Engineer: The target is a methyl-accepting chemotaxis protein from Bacillales, possibly just one domain of it: MRSADFSHNSDGIRDIDLNAQEMQSQITELKNTSLRIRSIVGAVKEIADQTGLLALNASIEAARAGEQGAGFAIVAKEVSKLAAHTKDTVADIKELIGNSTLAANAVVHRIRLVKDSVAAVHEQADGTKEAFVDIVGKVVQSVQELERFMAEMQSLLEMTESIGQATNEVAASAERLNETALRV

The starting design is a 72-residue minibinder: FSEQDAYDMMFELKAAPALMYVLMSPGGPEFERRAEEFRQALKRVPDPEARQSLIAGAVSVRPELAEKLSDV

Co-folded model of the target and the binder:
Amino acid sequence: MRSADFSHNSDGIRDIDLNAQEMQSQITELKNTSLRIRSIVGAVKEIADQTGLLALNASIEAARAGEQGAGFAIVAKEVSKLAAHTKDTVADIKELIGNSTLAANAVVHRIRLVKDSVAAVHEQADGTKEAFVDIVGKVVQSVQELERFMAEMQSLLEMTESIGQATNEVAASAERLNETALRV
Amino acid sequence: FSEQDAYDMMFELKAAPALMYVLMSPGGPEFERRAEEFRQALKRVPDPEARQSLIAGAVSVRPELAEKLSDV
């Protein structure tokens, strides 16, 4: 494994961490937007309640006016229906917002799990780096041992040369002894 | 459903109380004030069809509103 591979892994882990932070920021913005929508929809409900009461009062006044209030009564009835429909719609929207908030919280939890997994991978990578450093150290030690062994081999070569010289001297001496004997 | 959708819904609904207040007014300065409030509320209604329906309802009960709402 090349040294560049370790550097590349660290960049990848940083990219994941940055992406996780961005996702958490986006979820926070989603939750803030949901709170604003909930507030606005609450105001809509209050207006619908007021509108319904006004429509009821208008219906009563239209009935008191008899035939002269017939057009007003029609408008009041339609406004009452609008108010009732609006309240039902608000209830549905509140439920959707609640479901969205639950989903957002689930995503935050998933982001936490991803961050924990990244931390575990980082710890394992650090352990791998330490093992590699140890291996390099052992290789350096082995090279030093080989250097000492080569020095010993050089000494052996020198000793072998000395033995060779001594052997040659013995052979020369033996030849001189043999020549002396032939004299005879 | 967006934050803008919620605002649109709010402003469309707000026109209904404004309509009821002007229709219940007996006349005079209070009618004029409430008619102006209704006109301003209508301008904030995003849906042109909703605006025209509200105008038609208002004018059907109080025809004098036709002139006041002509620019909406």

Where do they meet?

Analyst: On a largely hydrophobic, helical stretch of the target between R36 and I93. The binder lays its first helix along it. At one end, binder F1, E3, A6 and Y7 gather around target R36, I37 and I40. In the middle, binder M9, M10 and L13 meet target V44. At the far end, binder M20, L23 and M24, joined by V61 from the third helix, surround target F72. All the structures and mutation effects here come from computational prediction, with nothing measured.

Engineer: Can you tell me whether S2I+E3I improves or worsens binding to the target?

Analyst: It is predicted to worsen it, so the starting design stays the running best. Before the change, binder S2 only grazes target I37, while E3 rests against target R36 and I40 and forms a salt bridge with R36. The variant cannot be placed reliably. Isoleucine cannot pair with arginine's charge, a plausible cost, but the two mutations are not separated.

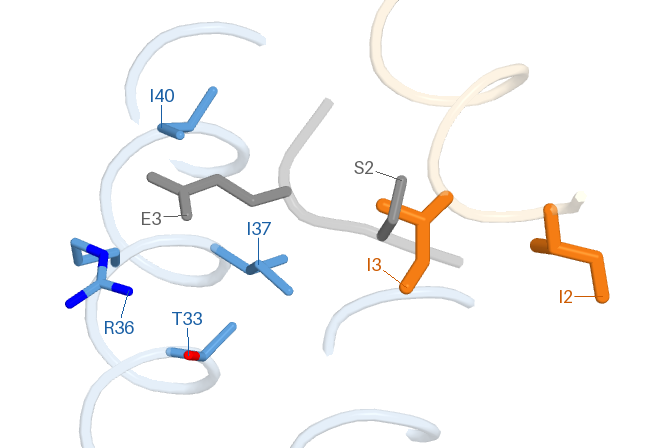
S2I+E3I laid onto the earlier pose near target R36, I37 and I40, with old side chains gray, new ones orange and target residues blue. Here and below, any dashes link polar atoms that lie close in one sampled model; the discussion ignores those that don't recur across predictions.

Engineer: Does M24Q make this binder a better binder?

Analyst: Yes, a far better one by prediction, and it becomes the running best. Binder Q24 lies against target F72 just as methionine does, and at the opposite end binder F1 gains contact with target V41. Glutamine has similar reach with a polar tip, which may suit a position between an aromatic ring and water. The contacts alone do not explain so large a gain.

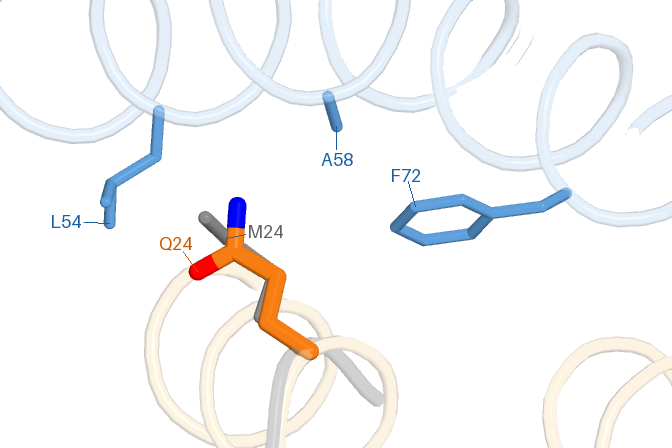
M24Q beside target L54, A58 and F72.

Engineer: If the running best acquires P17M, which direction would binding move?

Analyst: Downward, most likely, so it is not kept. Binder P17 touches target T51, and the longer methionine reaches Q50 as well. Binder E12 picks up target L82, and L13 picks up T51 and T86, but both M10 and L13 lose target V44. My inference is that the helix settles differently, and here the new contacts do not repay the loss.

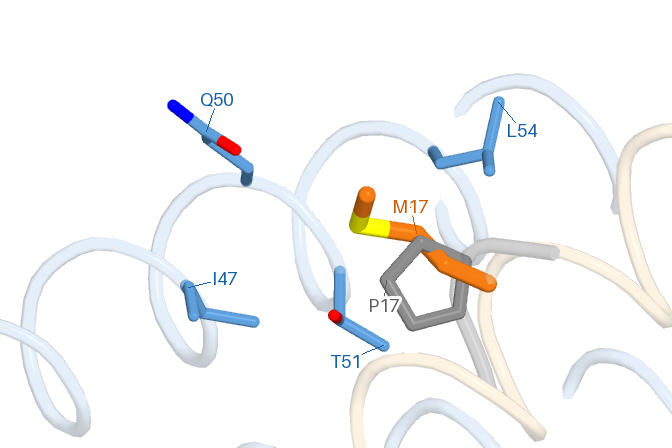
P17M among target I47, Q50, T51 and L54.

Engineer: Does the A6L variant still hold onto the target as well as before?

Analyst: No, it is predicted to hold on far less well. Binder A6 sits against target I40, and with leucine there is no dependable pose. Alanine's methyl group lets helices approach closely, so leucine may simply be too bulky, even on a hydrophobic surface.

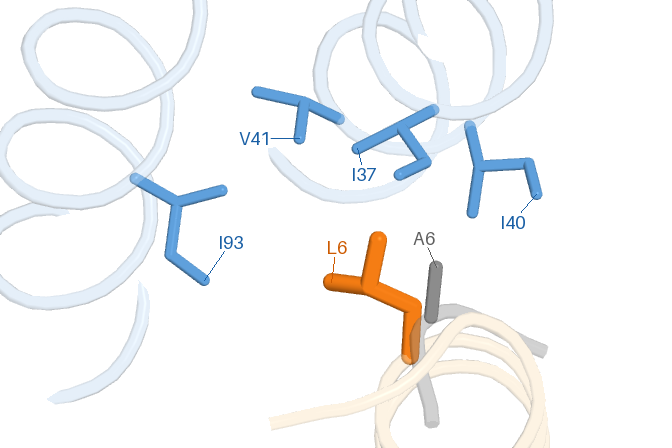
A6L among target I37, I40, V41 and I93.

Engineer: If E12K went into the binder, would the complex be more or less stable?

Analyst: Less stable, the prediction says, so it is set aside. Neither glutamate nor lysine at binder position 12 makes lasting contact with the target in this background. Elsewhere, binder L13 gains target T51 and binder V61 loses target F72. The charge reversal seems to act indirectly, and these shifts do not establish how.

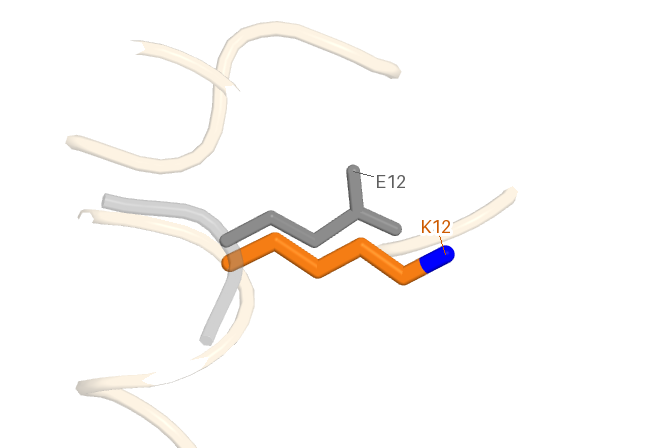
E12K, with no target residue close enough to be drawn.

Engineer: Can you tell me whether L54F, in the binder, improves or worsens binding?

Analyst: It greatly worsens predicted binding. Binder L54 is in the third helix and has no consistent contact with the target, yet phenylalanine there leaves the binder's placement uncertain. No direct contact accounts for that, though the larger ring might disturb the binder's own core.

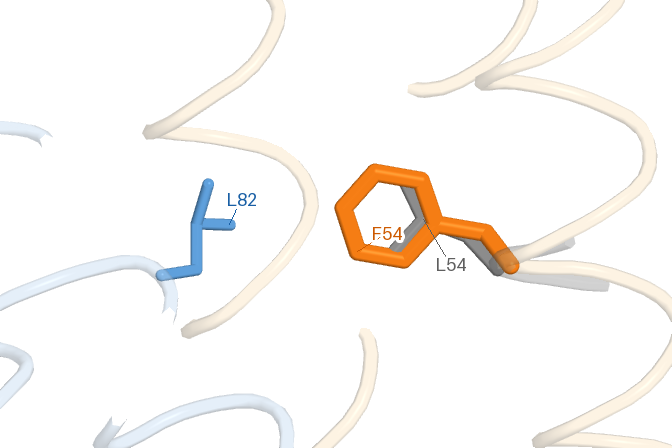
Binder mutation L54F, shown with target L82.

Engineer: Does E3P+L23N make this a better binder?

Analyst: No, a far worse one is expected, with no reliable pose. Proline removes binder E3's salt bridge to target R36. Asparagine puts a short polar group where binder L23 covers target F72 and V75. Both ends of the interface change together, so either mutation could be responsible.

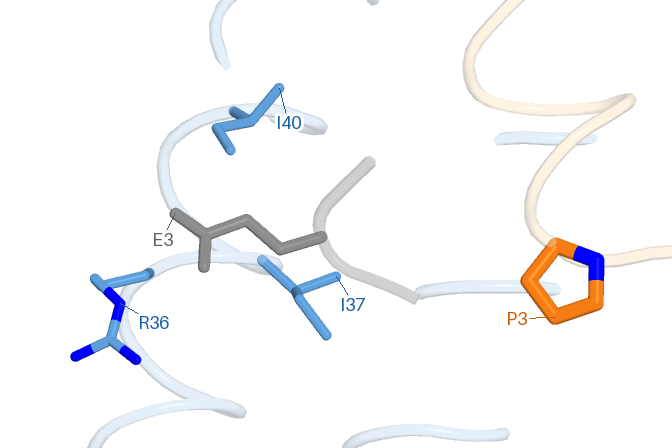
E3P laid onto the earlier pose near target R36, I37 and I40.

Engineer: Suppose the running best acquires S2E+M20N. Which way would binding move?

Analyst: Most likely a long way down. Binder S2 merely brushes target I37, whereas M20 nestles among target F72, A76 and V79. The variant has no convincing pose. I suspect asparagine is too short and polar for that hydrophobic patch, although the added charge of S2E could contribute.

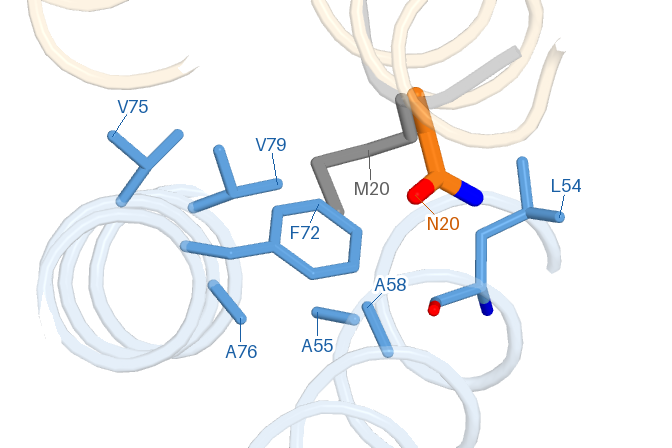
M20N laid onto the earlier pose among target L54, A58, F72, A76 and V79.

Engineer: Does the Y7E+Q24D variant still hold on as well as before?

Analyst: No, its predicted hold is far weaker, and its position becomes unclear. In the running best, binder Y7 leans on target I40 and Q24 on target F72. Both mutations bring a negative charge beside a nonpolar side chain and offer less surface to cover it. That is a reasonable explanation, but it does not apportion the loss.

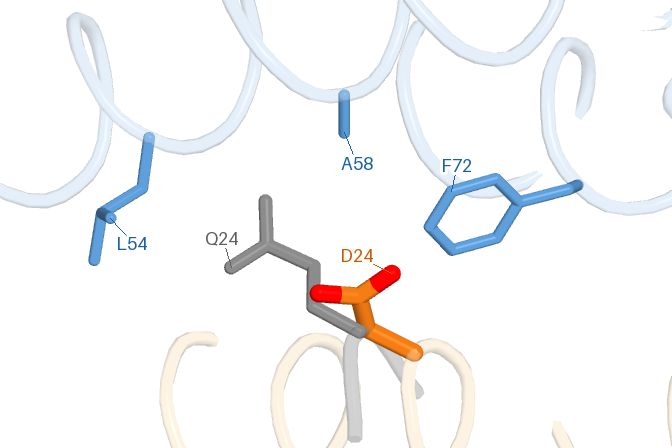
Q24D beside target L54, A58 and F72.

Engineer: With R39Y in the binder, would the complex be more or less stable?

Analyst: It is computed to be less stable. Binder position 39 is in the second helix, and neither arginine nor tyrosine there keeps in touch with the target. The contacts offer no explanation.

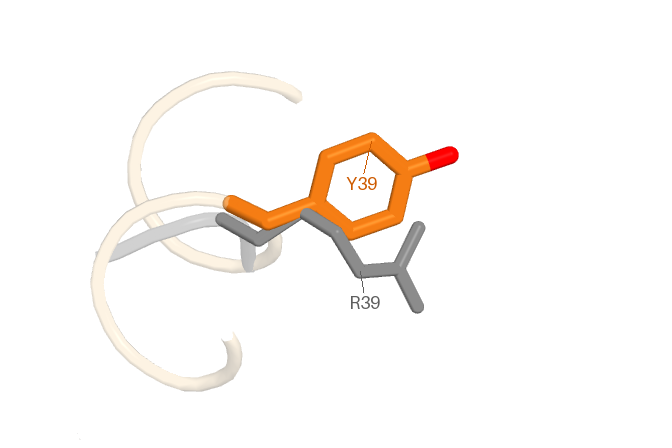
R39Y, with no target residue near enough to be drawn.

Engineer: Can you tell me whether Y7K improves or worsens binding?

Analyst: It worsens it sharply in the prediction, leaving no trustworthy pose. This time binder Y7 changes alone. Its broad ring covers target I40, which a slender, charged lysine probably does poorly. Since the design containing Y7E also fares badly, lost packing is a simpler reading than the sign of the charge.

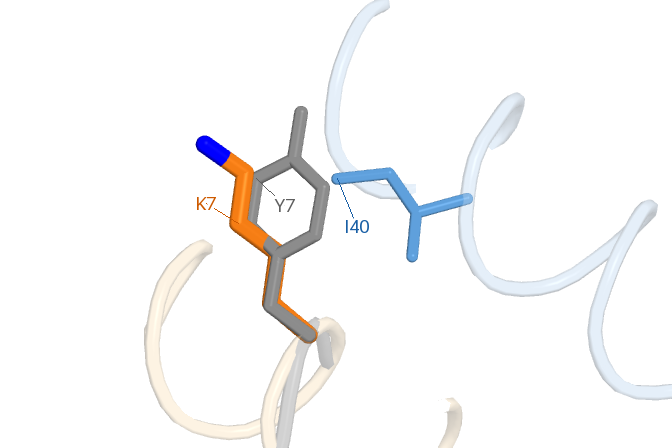
Y7K beside target I40.

Engineer: Does K14N+L23V make this a better binder?

Analyst: No, a far worse one by prediction, with no settled pose. Binder K14 lies against target I47, presumably using the hydrocarbon stem of its side chain, and L23 spans target F72 and V75. Both replacements are shorter and less favorable in a helix. Either could weaken the packing.

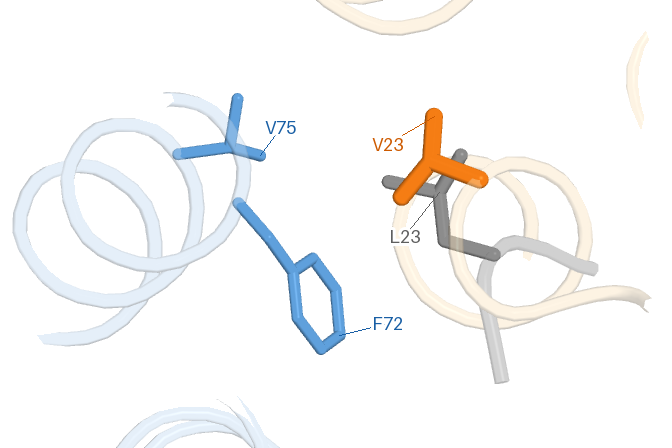
L23V beside target F72 and V75.

Engineer: If the running best acquires A6G+S60A, where would binding go?

Analyst: Steeply downward, most likely. Binder A6 touches target I40, while S60, in the third helix, barely reaches target V75. The variant cannot be positioned with confidence. Glycine removes the contacting methyl group and tends to loosen helices. Taken with A6L, that suggests alanine is a close fit, though S60A may share the blame.

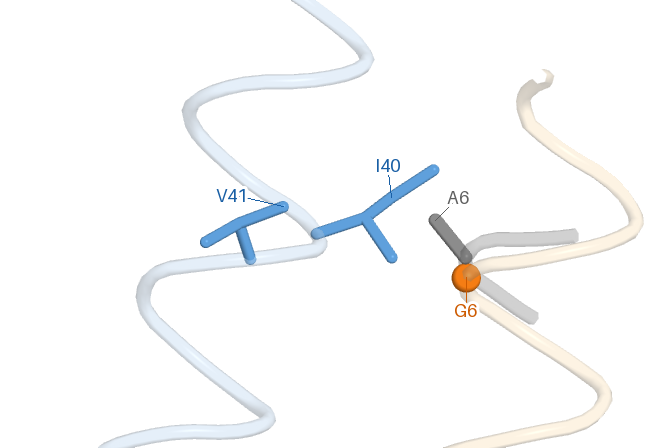
A6G beside target I40 and V41.

Engineer: Does the E12K+P17M variant still hold onto the target as well as before?

Analyst: Yes, and it is predicted to hold far better. It becomes the running best, keeping M24Q. Binder K12 now rests on target L82, where E12 has no steady contact. M17 only skims target Q50, T51 and L54, whereas proline sits against T51. Binder L13 trades target V44 for T51 and T86, and A16 gains target V79.

Each mutation is unfavorable alone, so the benefit belongs to the pair. Perhaps replacing proline lets the helix reseat itself in a way that lysine's long stem can support. Binder M10 also keeps target V44, which it loses with P17M alone.

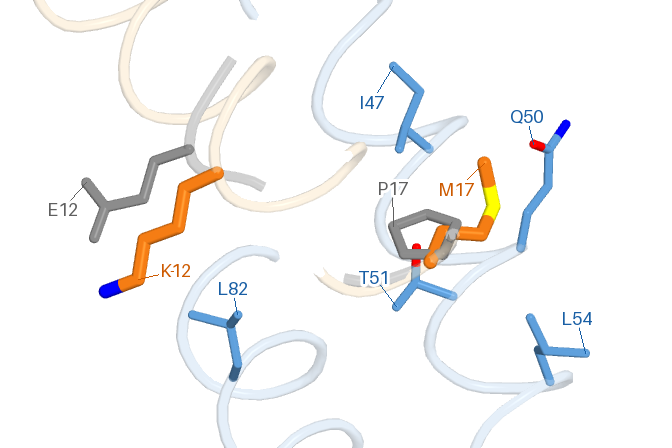
E12K+P17M with target I47, Q50, T51, L54 and L82.

Engineer: If E3D+L23V went in, would the complex be more or less stable?

Analyst: Far less stable, by prediction. Binder D3 keeps the salt bridge to target R36 and the contact with I40, but no longer packs along R36. Binder V23 keeps target F72 and loses V75. Although binder V61 gains target V75, it loses G71, while L19 loses V75 and A16 loses V79. The shorter side chains appear to thin the packing, with neither singled out. Preserving the salt bridge is not enough here.

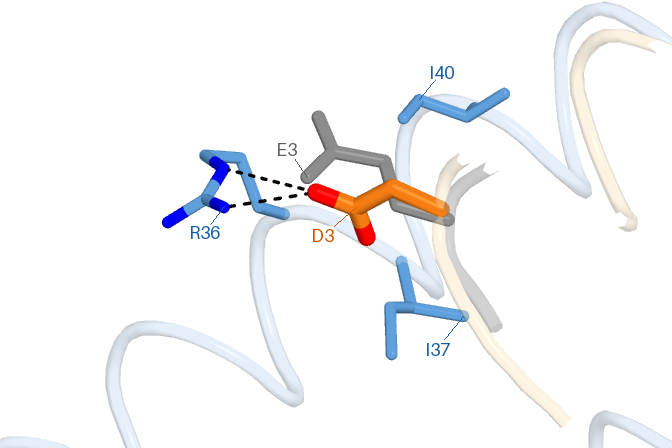
E3D near target R36, I37 and I40.

Engineer: Which design comes out best overall?

Analyst: The one carrying E12K+P17M+M24Q, which has a confidently modelled interface and far better predicted binding than the start: FSEQDAYDMMFKLKAAMALMYVLQSPGGPEFERRAEEFRQALKRVPDPEARQSLIAGAVSVRPELAEKLSDV

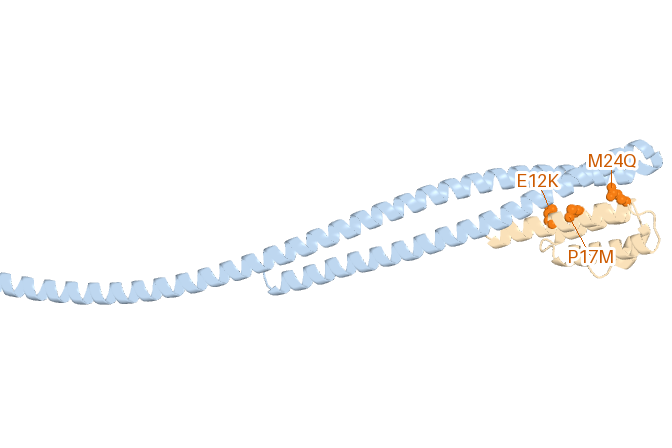
The final complex, with the target pale blue, the binder pale orange and the side chains of E12K+P17M+M24Q as orange spheres.

Engineer: What does this target want from a binder?

Analyst: The predictions favor a helix with closely fitted, mostly nonpolar side chains along the site. Near target R36 and I40, that means glutamate at binder position 3, a small alanine at 6 and an aromatic ring at 7. Binder F1, M9, M10 and L13 supply further hydrophobic contact, though no design varies them. In the middle, K12 and M17 are favored only together, with K14 along target I47. Around target F72, the predictions favor long hydrophobic side chains at binder 20 and 23, and neutral, polar glutamine at 24.

They disfavor leucine at binder position 6, lysine at 7, and the aromatic replacements at 39 and 54, away from direct contact. Shortening the side chains at 3, 6, 14, 20, 23 or 24 also looks risky, although that evidence comes only from paired mutations.